Our target is MinC, the probable septum site-determining protein of Proteus mirabilis: MSNTPIELKGSNFTLSVLHLNDGSPKVIRQAISDKIAQAPQFLKNAPVVINVSAIADQTIDFKKLRRIVEDAGLRVVGISGSHDAQQKEAIIAAQLPILNEGKITKPAAQANNDKTNEVPINVRQKTKIIHTPVRSGQRIYAPNSDLVVLSNVSAGAELIADGNVHIYGVLRGRVLAGASGDQESHIFCTHLSAELVSIAGQYWLSDQIPTDFVGKSVQLSLQENELTIENLI

We start from this 68-residue, three-helix minibinder: SSNLEMIAEAFLDIFENSDLSLDEMERLHGQSSHFMLTAGFDGDKDELRRVMAEFKERFEAIYRRKAQ

Structure prediction before any mutation:
């Protein structure tokens, strides 16, 4: 298992990262087919980011790679793990987006194939509680659970939860609740100064936040698929 | 524009050409929107707004066609 040609990390409808350790088309196709057969309900048509860092020093035909992966039953969203300018040009020429996993896939798009540490699919997890400040460049993700932050959240920090998010501190960063598509999720915070708030894909950037609520204790929710805001109490 | 638009097209292709249920489409639309917000936040905000609005409109058109 530790020496497989691919590693697929993620959950149902969460963006998974397909890590390629072998560039051979036949090996990739068979390994993906075998993986899908283990959980077809969750993996067939799953969107993936392909990480090529382990084979990044090889010449890769990205159009062919996309076709192989999609013919095997996954859907390619983009390529990550490329740091070479010529390789990046080849990716762009294949009309594939280049993605940075540190910003996009770190908590939500990676599948964990390790049985001892794997979070069961669709099983609610205990609330994730963060007691320390969340600093610029940090990303916290609470899969299948709520997230509670008992401290300040700097600009450039990012909080993501499949459920609700609570921030008991100054929120200057970004908050994305209901990340699995849960339209019933809420955001609660004691000092709203966010760069971005989102619930299940409906969002406001900082200049879209009603000015009367900036710096206030608030709750956000979706009402008829539109983001709404009101006083916390 | 090119990265965020290409990501949007990849998700729209999934909505159009996969055998997802309507409920699965709604959940994936929320997930893909969060992914796109994360991917595009550090870029041009006017582009982000434009692409997100077009993505929502095109998703809704696909959703309505499949709901009939």
């Amino acid at each position: 298992m530790s020496n497989t040609p691919i590693e697929l990390k993620g959950s149902n409808f969460t963006l998974s990262v397909l890590h390629l350790n072998d560039g051979s088309p036949k090996v990739i196709r068979q390994a993906i087919s075998d993986k899908i057969a283990q959980a077809p309900q969750f993996l067939k048509n799953a969107p993936v980011v392909i990480n090529v860092s382990a084979i990044a020093d090889q010449t890769i035909d990205f159009k062919k790679l996309r076709r192989i992966v999609e013919d095997a039953g996954l859907r390619v969203v983009g390529i990550s793990g490329s740091h070479d300018a010529q390789q990046k040009e080849a990716i762009i020429a294949a009309q594939l987006p280049i993605l940075n996993e540190g910003k996009i896939t770190k908590p939500a798009a990676q599948a964990n194939n390790d049985k001892t540490n794997e979070v069961p699919i669709n099983v609610r997890q205990k609330t994730k509680i963060i007691h320390t400040p969340v600093r610029s460049g940090q990303r916290i993700y609470a899969p299948n659970s709520d997230l509670v932050v008992l401290s300040n959240v700097s600009a450039g920090a990012e909080l993501i939860a499949d459920g609700n998010v609570h921030i008991y501190g100054v929120l200057r960063g970004r908050v994305l609740a209901g990340a699995s598509g849960d339209q019933e999720s809420h955001i609660f915070c004691t000092h709203l100064s966010a760069e971005l708030v989102s619930i299940a894909g409906q969002y406001w950037l900082s200049d879209q936040i009603p000015t009367d609520f900036v710096g206030k204790s608030v709750q956000l929710s979706l009402q008829e698929n539109e983001l709404t805001i009101e006083n916390l109490i | 524009s090119s990265n965020l638009e290409m990501i949007a097209e990849a998700f729209l292709d999934i909505f159009e050409n996969s055998d997802l249920s309507l409920d699965e489409m709604e959940r994936l639309h929320g997930q893909s929107s969060h992914f796109m917000l994360t991917a595009g936040f550090d870029g041009d905000k006017d582009e982000l707004r434009r692409v997100m609005a077009e993505f929502k409109e095109r998703f809704e058109a696909i959703y309505r066609r499949k709901a009939q």

Let's walk across the site. The binder's first helix lies on a largely nonpolar patch that includes target Pro47, Val77 and Pro97. Its second helix reaches from there toward target Leu176 and Ala179, and its third meets target Tyr203, Leu205 and the acidic Asp207 and Glu226. Every structure here, and every gain, loss or tie, is computed rather than measured. Each design is made from the best one so far, which I'll call the reference.

## Design 1: positions 10, 30 and 52

We change alanine 10 to isoleucine, glycine 30 to asparagine and methionine 52 to phenylalanine, and the predicted consequence is weaker binding. In the first helix, Ile10 rests against target Val77 and Pro97, where alanine only grazed the surface. Binder Asn30 meets target Gly181, and Phe52 keeps methionine's contact with target Tyr203. Nearby, however, binder Gln31 and Ser33 lose target Ser180 and Gly201, so the second helix may sit less comfortably. We keep the starting design.

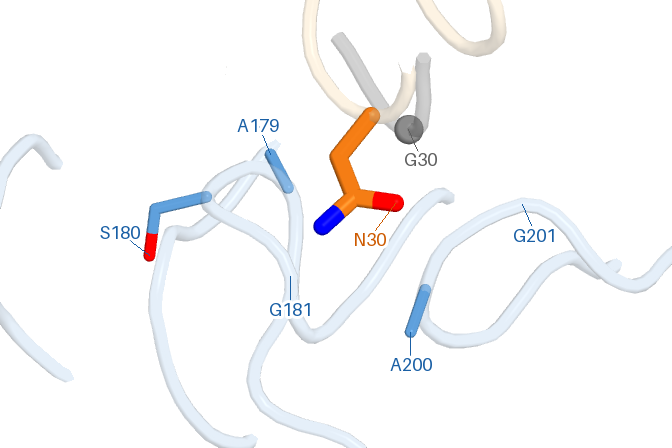
Glycine 30 to asparagine near target Gly181 and Ala200, with the old side chain gray, the new one orange and target residues blue. In every panel, a dashed line is a polar contact in that particular model; the text follows the consensus of the predictions, so the two can differ.

## Design 2: positions 38, 47 and 56

With threonine 38 to isoleucine, glutamate 47 to phenylalanine and lysine 56 to arginine, predicted binding is better. Position 38, in the second helix, switches partners from target Ile104 to Ile160. Position 47 has no lasting target contact either way, and Arg56 keeps lysine's links to target Gln202 and Glu226. The new hydrophobic pairing at 38 is a plausible cause, though this design doesn't isolate it. All three substitutions go forward.

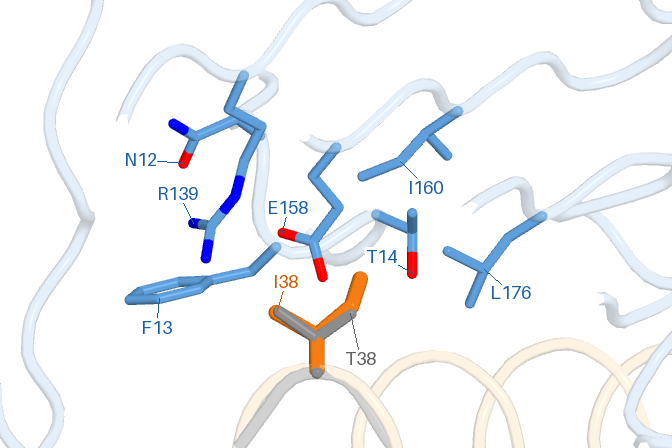
Threonine 38 to isoleucine, with target Phe13, Glu158 and Ile160.

## Design 3: position 38

In this model, isoleucine 38 to asparagine appears to leave the binder far worse at binding. Asparagine gives up target Ile160 and forms hydrogen bonds with target Glu158 and Arg174. Polar groups must shed water to pair up, so I infer that these bonds don't repay the lost hydrophobic contact. Isoleucine stays.

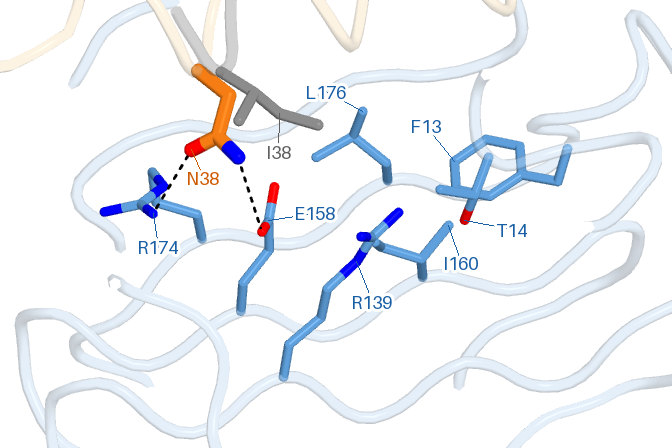
Isoleucine 38 to asparagine, with target Glu158, Ile160 and Arg174.

## Design 4: positions 27, 33 and 56

Together, arginine 27 to alanine, serine 33 to tyrosine and arginine 56 to histidine are predicted to make the design bind far worse. Binder Ala27 touches target Asn12 and Phe13, whereas arginine skimmed target Ser180 and Gly181. Binder Tyr33, like serine, meets target Gly201. At 56, histidine loses both the hydrogen bond to target Gln202 and the salt bridge to target Glu226, probably because it is shorter and mostly uncharged. The blame could be shared, and we keep none of the three.

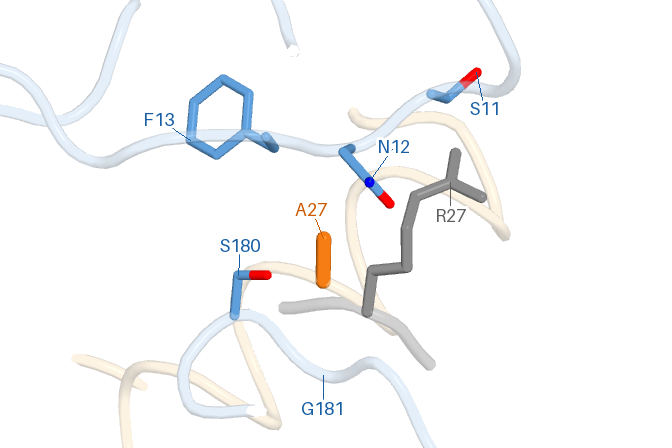
Arginine 27 to alanine, with target Asn12, Phe13, Ser180 and Gly181.

## Design 5: positions 32 and 39

The binder bearing serine 32 to alanine and alanine 39 to valine is expected to stick slightly better than the reference. Neither of these second-helix positions holds a consistent target contact here, before or after. Elsewhere, binder Leu28 gains target Pro47 and binder Ile38 gains target Phe13, while binder Asp13 loses its salt bridge to target Arg75. The small benefit may therefore be indirect. Both substitutions join the reference.

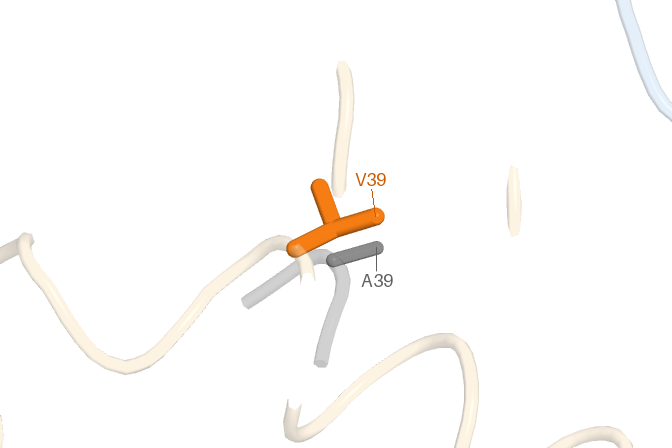
Alanine 39 to valine, with no target residue close enough to be drawn.

## Design 6: positions 13, 30 and 49

Now take aspartate 13 to threonine, glycine 30 to asparagine and arginine 49 to serine. The computed consequence is much weaker binding. Position 13 has no stable partner in either form, and binder Asn30 leans on target Ala200. In the third helix, Ser49 loses arginine's salt bridge to target Asp207 and most of its contact with target Leu205. That looks costly, but Asn30 has now appeared in two setbacks, so either could contribute. The reference stands.

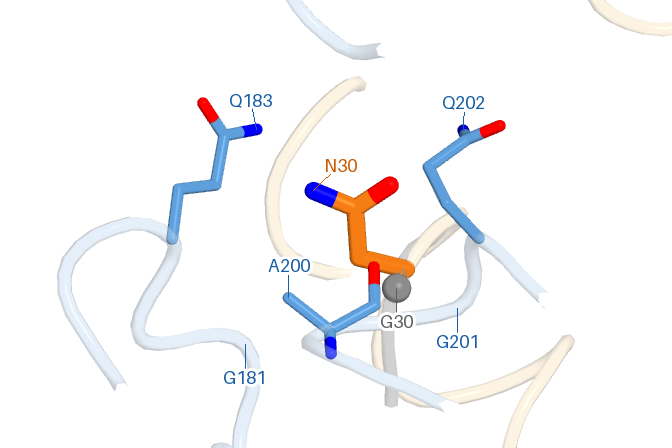
Glycine 30 to asparagine, with target Gly181, Ala200 and Gly201.

## Design 7: position 14

With isoleucine 14 to leucine, modelled binding is essentially unaffected. This first-helix residue still lies against target Arg75 and now also reaches target Asn45. The two side chains share their size and nonpolar character, and the difference in branching seems unimportant here. We retain isoleucine.

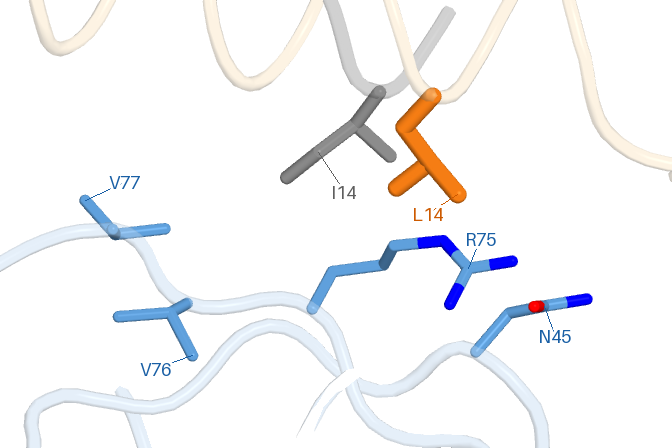
Isoleucine 14 to leucine, with target Asn45 and Arg75.

## Design 8: positions 35 and 56

In the model, phenylalanine 35 to alanine and arginine 56 to threonine appear to leave the design worse at binding. The ring at 35 projects from the second helix among target Phe13, Leu15, Val77 and Leu99, and alanine only brushes the first two. Binder Thr56 also drops the hydrogen bond to target Gln202. Emptying a hydrophobic cluster and removing a polar link could each hurt, and we can't separate them. Neither goes forward.

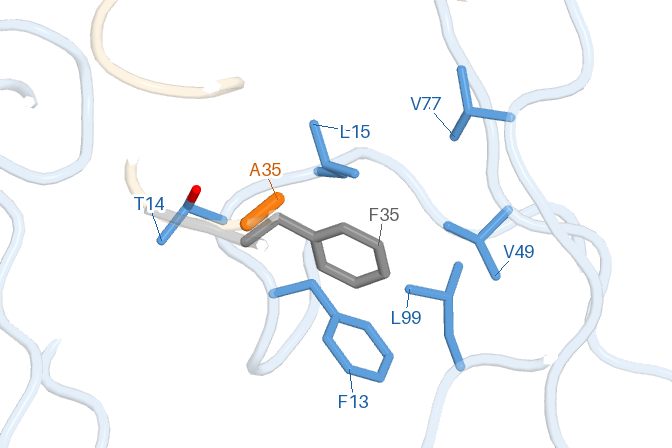
Phenylalanine 35 to alanine, with target Phe13, Leu15, Val77 and Leu99.

## Design 9: position 38

Changing isoleucine 38 to tyrosine is predicted to make the design bind far worse. Tyrosine keeps target Phe13 and forms hydrogen bonds to target Arg139 and the backbone of target Lys103, but it loses target Ile160. As with asparagine, new hydrogen bonds apparently fail to replace a compact hydrophobic fit. Isoleucine stays again.

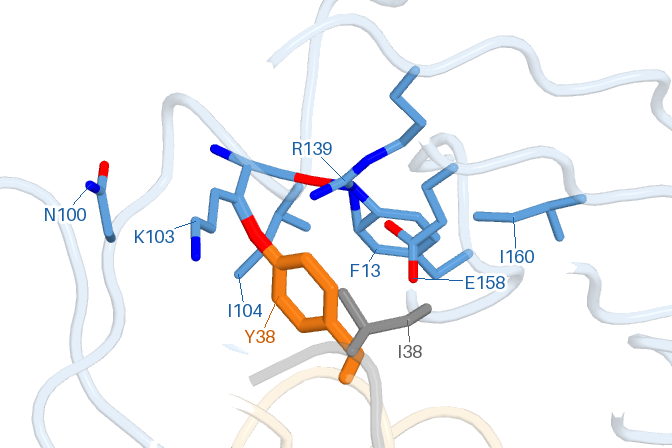
Isoleucine 38 to tyrosine, with target Phe13, Lys103, Arg139 and Ile160.

## Design 10: position 34

The binder carrying histidine 34 to methionine is expected to hold on slightly better than the reference. Histidine, in the second helix, made hydrogen bonds to target Ser198 and the backbone of target Ala200 and Gly201. Methionine gives those up but covers much the same surface, including target Leu176 and Ala179, and adds target Ala177. Perhaps it is simply easier to bury here than a polar ring. Met34 enters the reference.

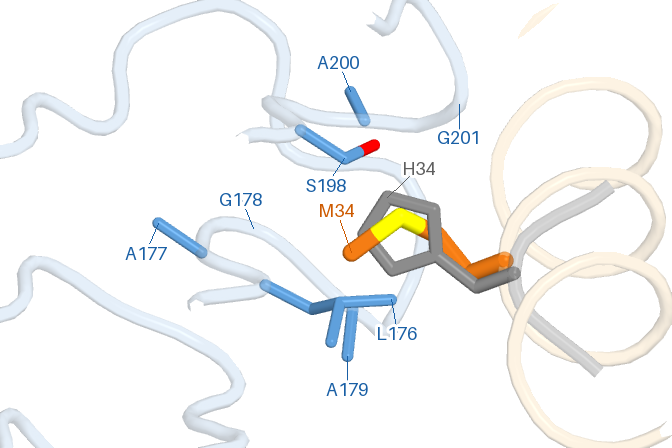
Histidine 34 to methionine, with target Leu176, Ala177, Ala179 and Ser198.

## Design 11: position 34

For methionine 34 to valine, the predicted consequence is stronger binding. Valine touches a smaller patch, keeping target Leu176, Ala179 and Ala200. Why might that help? A short, branched side chain may fit this spot more neatly, and it has less flexibility to lose than methionine. We carry Val34 forward.

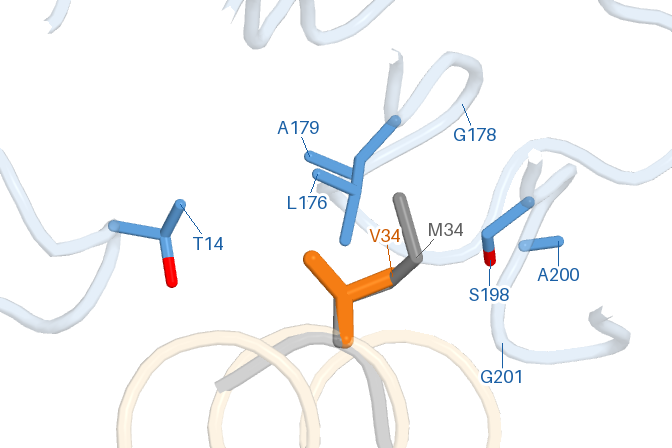
Methionine 34 to valine, with target Leu176, Ala179 and Ala200.

## Design 12: positions 3, 7 and 34

With asparagine 3 to serine, isoleucine 7 to leucine and valine 34 to threonine, computed binding is about the same. Binder Ser3 loses the hydrogen bond to the backbone of target Ile98, while Leu7 keeps target Val77 and Pro97. Binder Thr34 stays against target Leu176 and Ala179 and adds a hydrogen bond to the backbone of target Gly201. Threonine is shaped like valine, which suggests that compactness matters at 34, although the three effects could offset one another. The reference is unchanged.

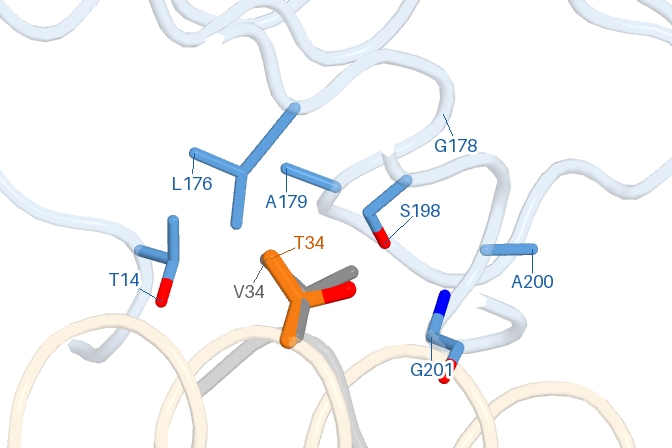
Valine 34 to threonine, with target Leu176, Ala179 and Gly201.

## Design 13: positions 3 and 47

In this model, asparagine 3 to serine and phenylalanine 47 to leucine seem to leave binding no better or worse. Binder Ser3 touches target Pro97 but again lacks the bond to target Ile98, and position 47 still has no regular target partner. Neither that bond nor the ring at 47 looks essential. We stay with the reference.

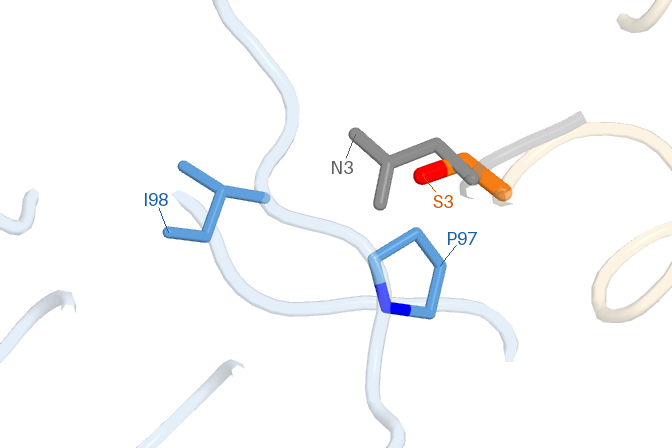
Asparagine 3 to serine, with target Pro97 and Ile98.

## Design 14: position 3

Changing asparagine 3 to glutamate is predicted to make the design bind slightly worse. Glutamate leaves target Pro97 and Ile98 for a salt bridge with target Lys103, and binder Met6 loses target Gln95 and Leu96. Since serine seemed to manage without the Ile98 bond, the small cost may come from this wider shift at the start of the first helix. We keep asparagine.

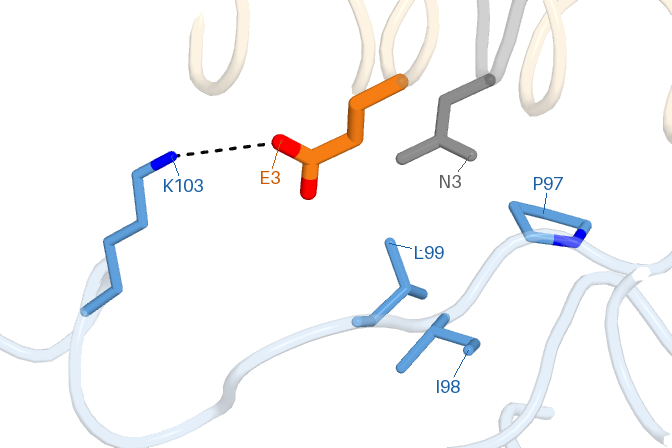
Asparagine 3 to glutamate, with target Pro97, Ile98 and Lys103.

## Design 15: position 56

The binder bearing arginine 56 to lysine is expected to stick about as well as the reference. Both long, positive side chains form a hydrogen bond with target Gln202 and a salt bridge with target Glu226. That makes arginine an unlikely source of the gain in design 2, though it remains in the reference.

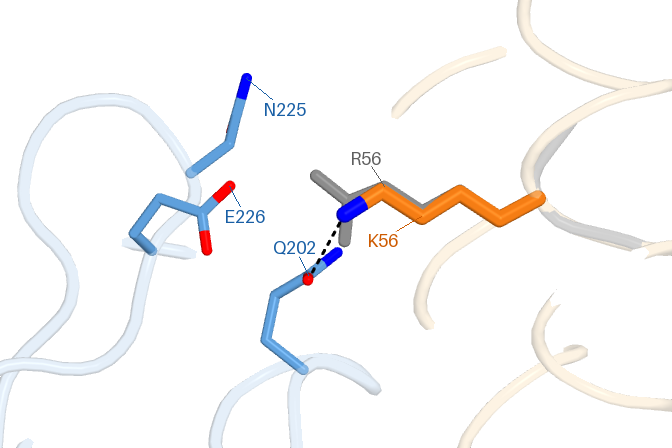
Arginine 56 to lysine, with target Gln202 and Glu226.

## Design 16: position 41

For phenylalanine 41 to glutamine, the modelled consequence is roughly preserved binding. The ring, at the end of the second helix, lay against target Arg174, Glu195, Leu196 and Leu205. Glutamine instead forms hydrogen bonds to target Glu158 and Arg174. Those are the same partners asparagine found from position 38, but in these partly charged surroundings the trade seems to be even. Phenylalanine stays.

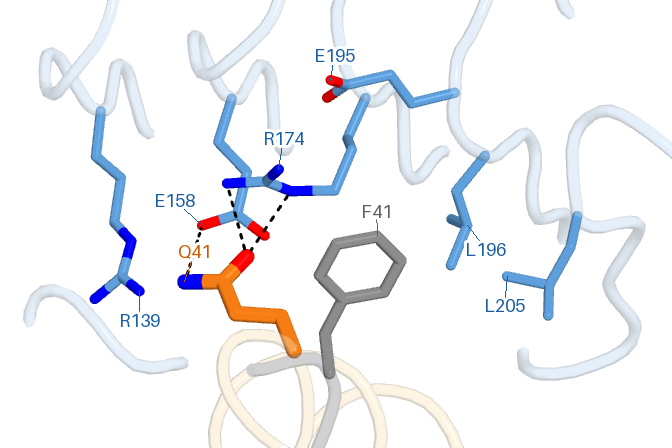
Phenylalanine 41 to glutamine, with target Glu158, Arg174 and Leu196.

## Design 17: position 41

With phenylalanine 41 to tyrosine, predicted binding is practically unaffected. The ring still meets target Arg174, Leu196 and Leu205, though no longer Glu195, and the added hydroxyl finds no hydrogen-bond partner on the target. This looks like a tolerant position, and we keep the reference.

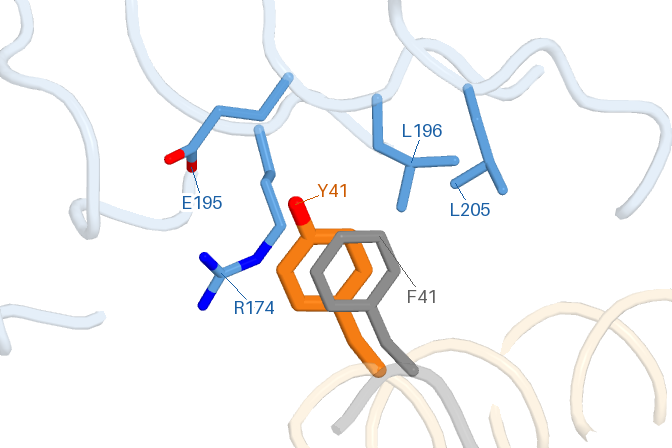
Phenylalanine 41 to tyrosine, with target Arg174, Leu196 and Leu205.

## The binder and its site

The best overall is design 11, which is predicted to bind far better than the start, with a confidently modelled interface: SSNLEMIAEAFLDIFENSDLSLDEMERLHGQASVFMLIVGFDGDKDFLRRVMAEFRERFEAIYRRKAQ

It differs from the starting binder at Ala32, Val34, Ile38, Val39, Phe47 and Arg56.

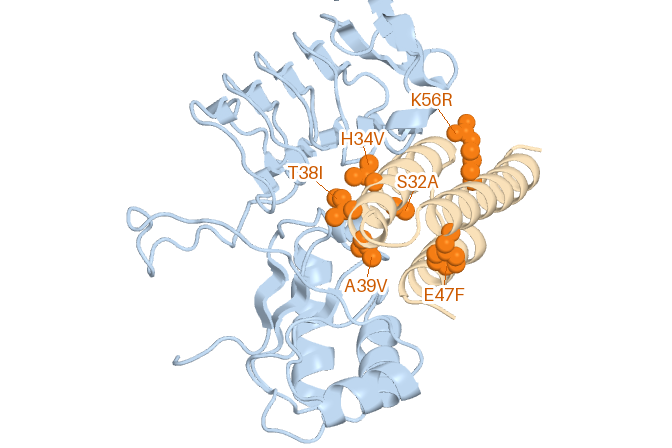
The whole final complex, with the target pale blue, the binder pale orange and the side chains that differ from the start as orange spheres.

So what does MinC want from a binder? The clearest lessons lie in the second helix. The predictions favor a compact, branched side chain such as valine at 34, against target Leu176 and Ala179, and isoleucine at 38, against target Phe13 and Ile160. They also favor keeping phenylalanine at 35 in its hydrophobic cluster, arginine at 49 opposite target Asp207, and arginine or lysine at 56 opposite target Gln202 and Glu226, although those were only ever removed alongside other changes.

In the first helix, binder Met6, Ile7 and Phe11 cover the nonpolar patch around target Val77 and Pro97. There is some freedom at position 14, which accepts leucine, and at 41, which accepts glutamine or tyrosine.

The predictions argue strongly against asparagine or tyrosine at 38, mildly against glutamate at 3, and only tentatively against asparagine at 30. At the center of this site, they favor a snug, largely nonpolar fit over extra hydrogen bonds.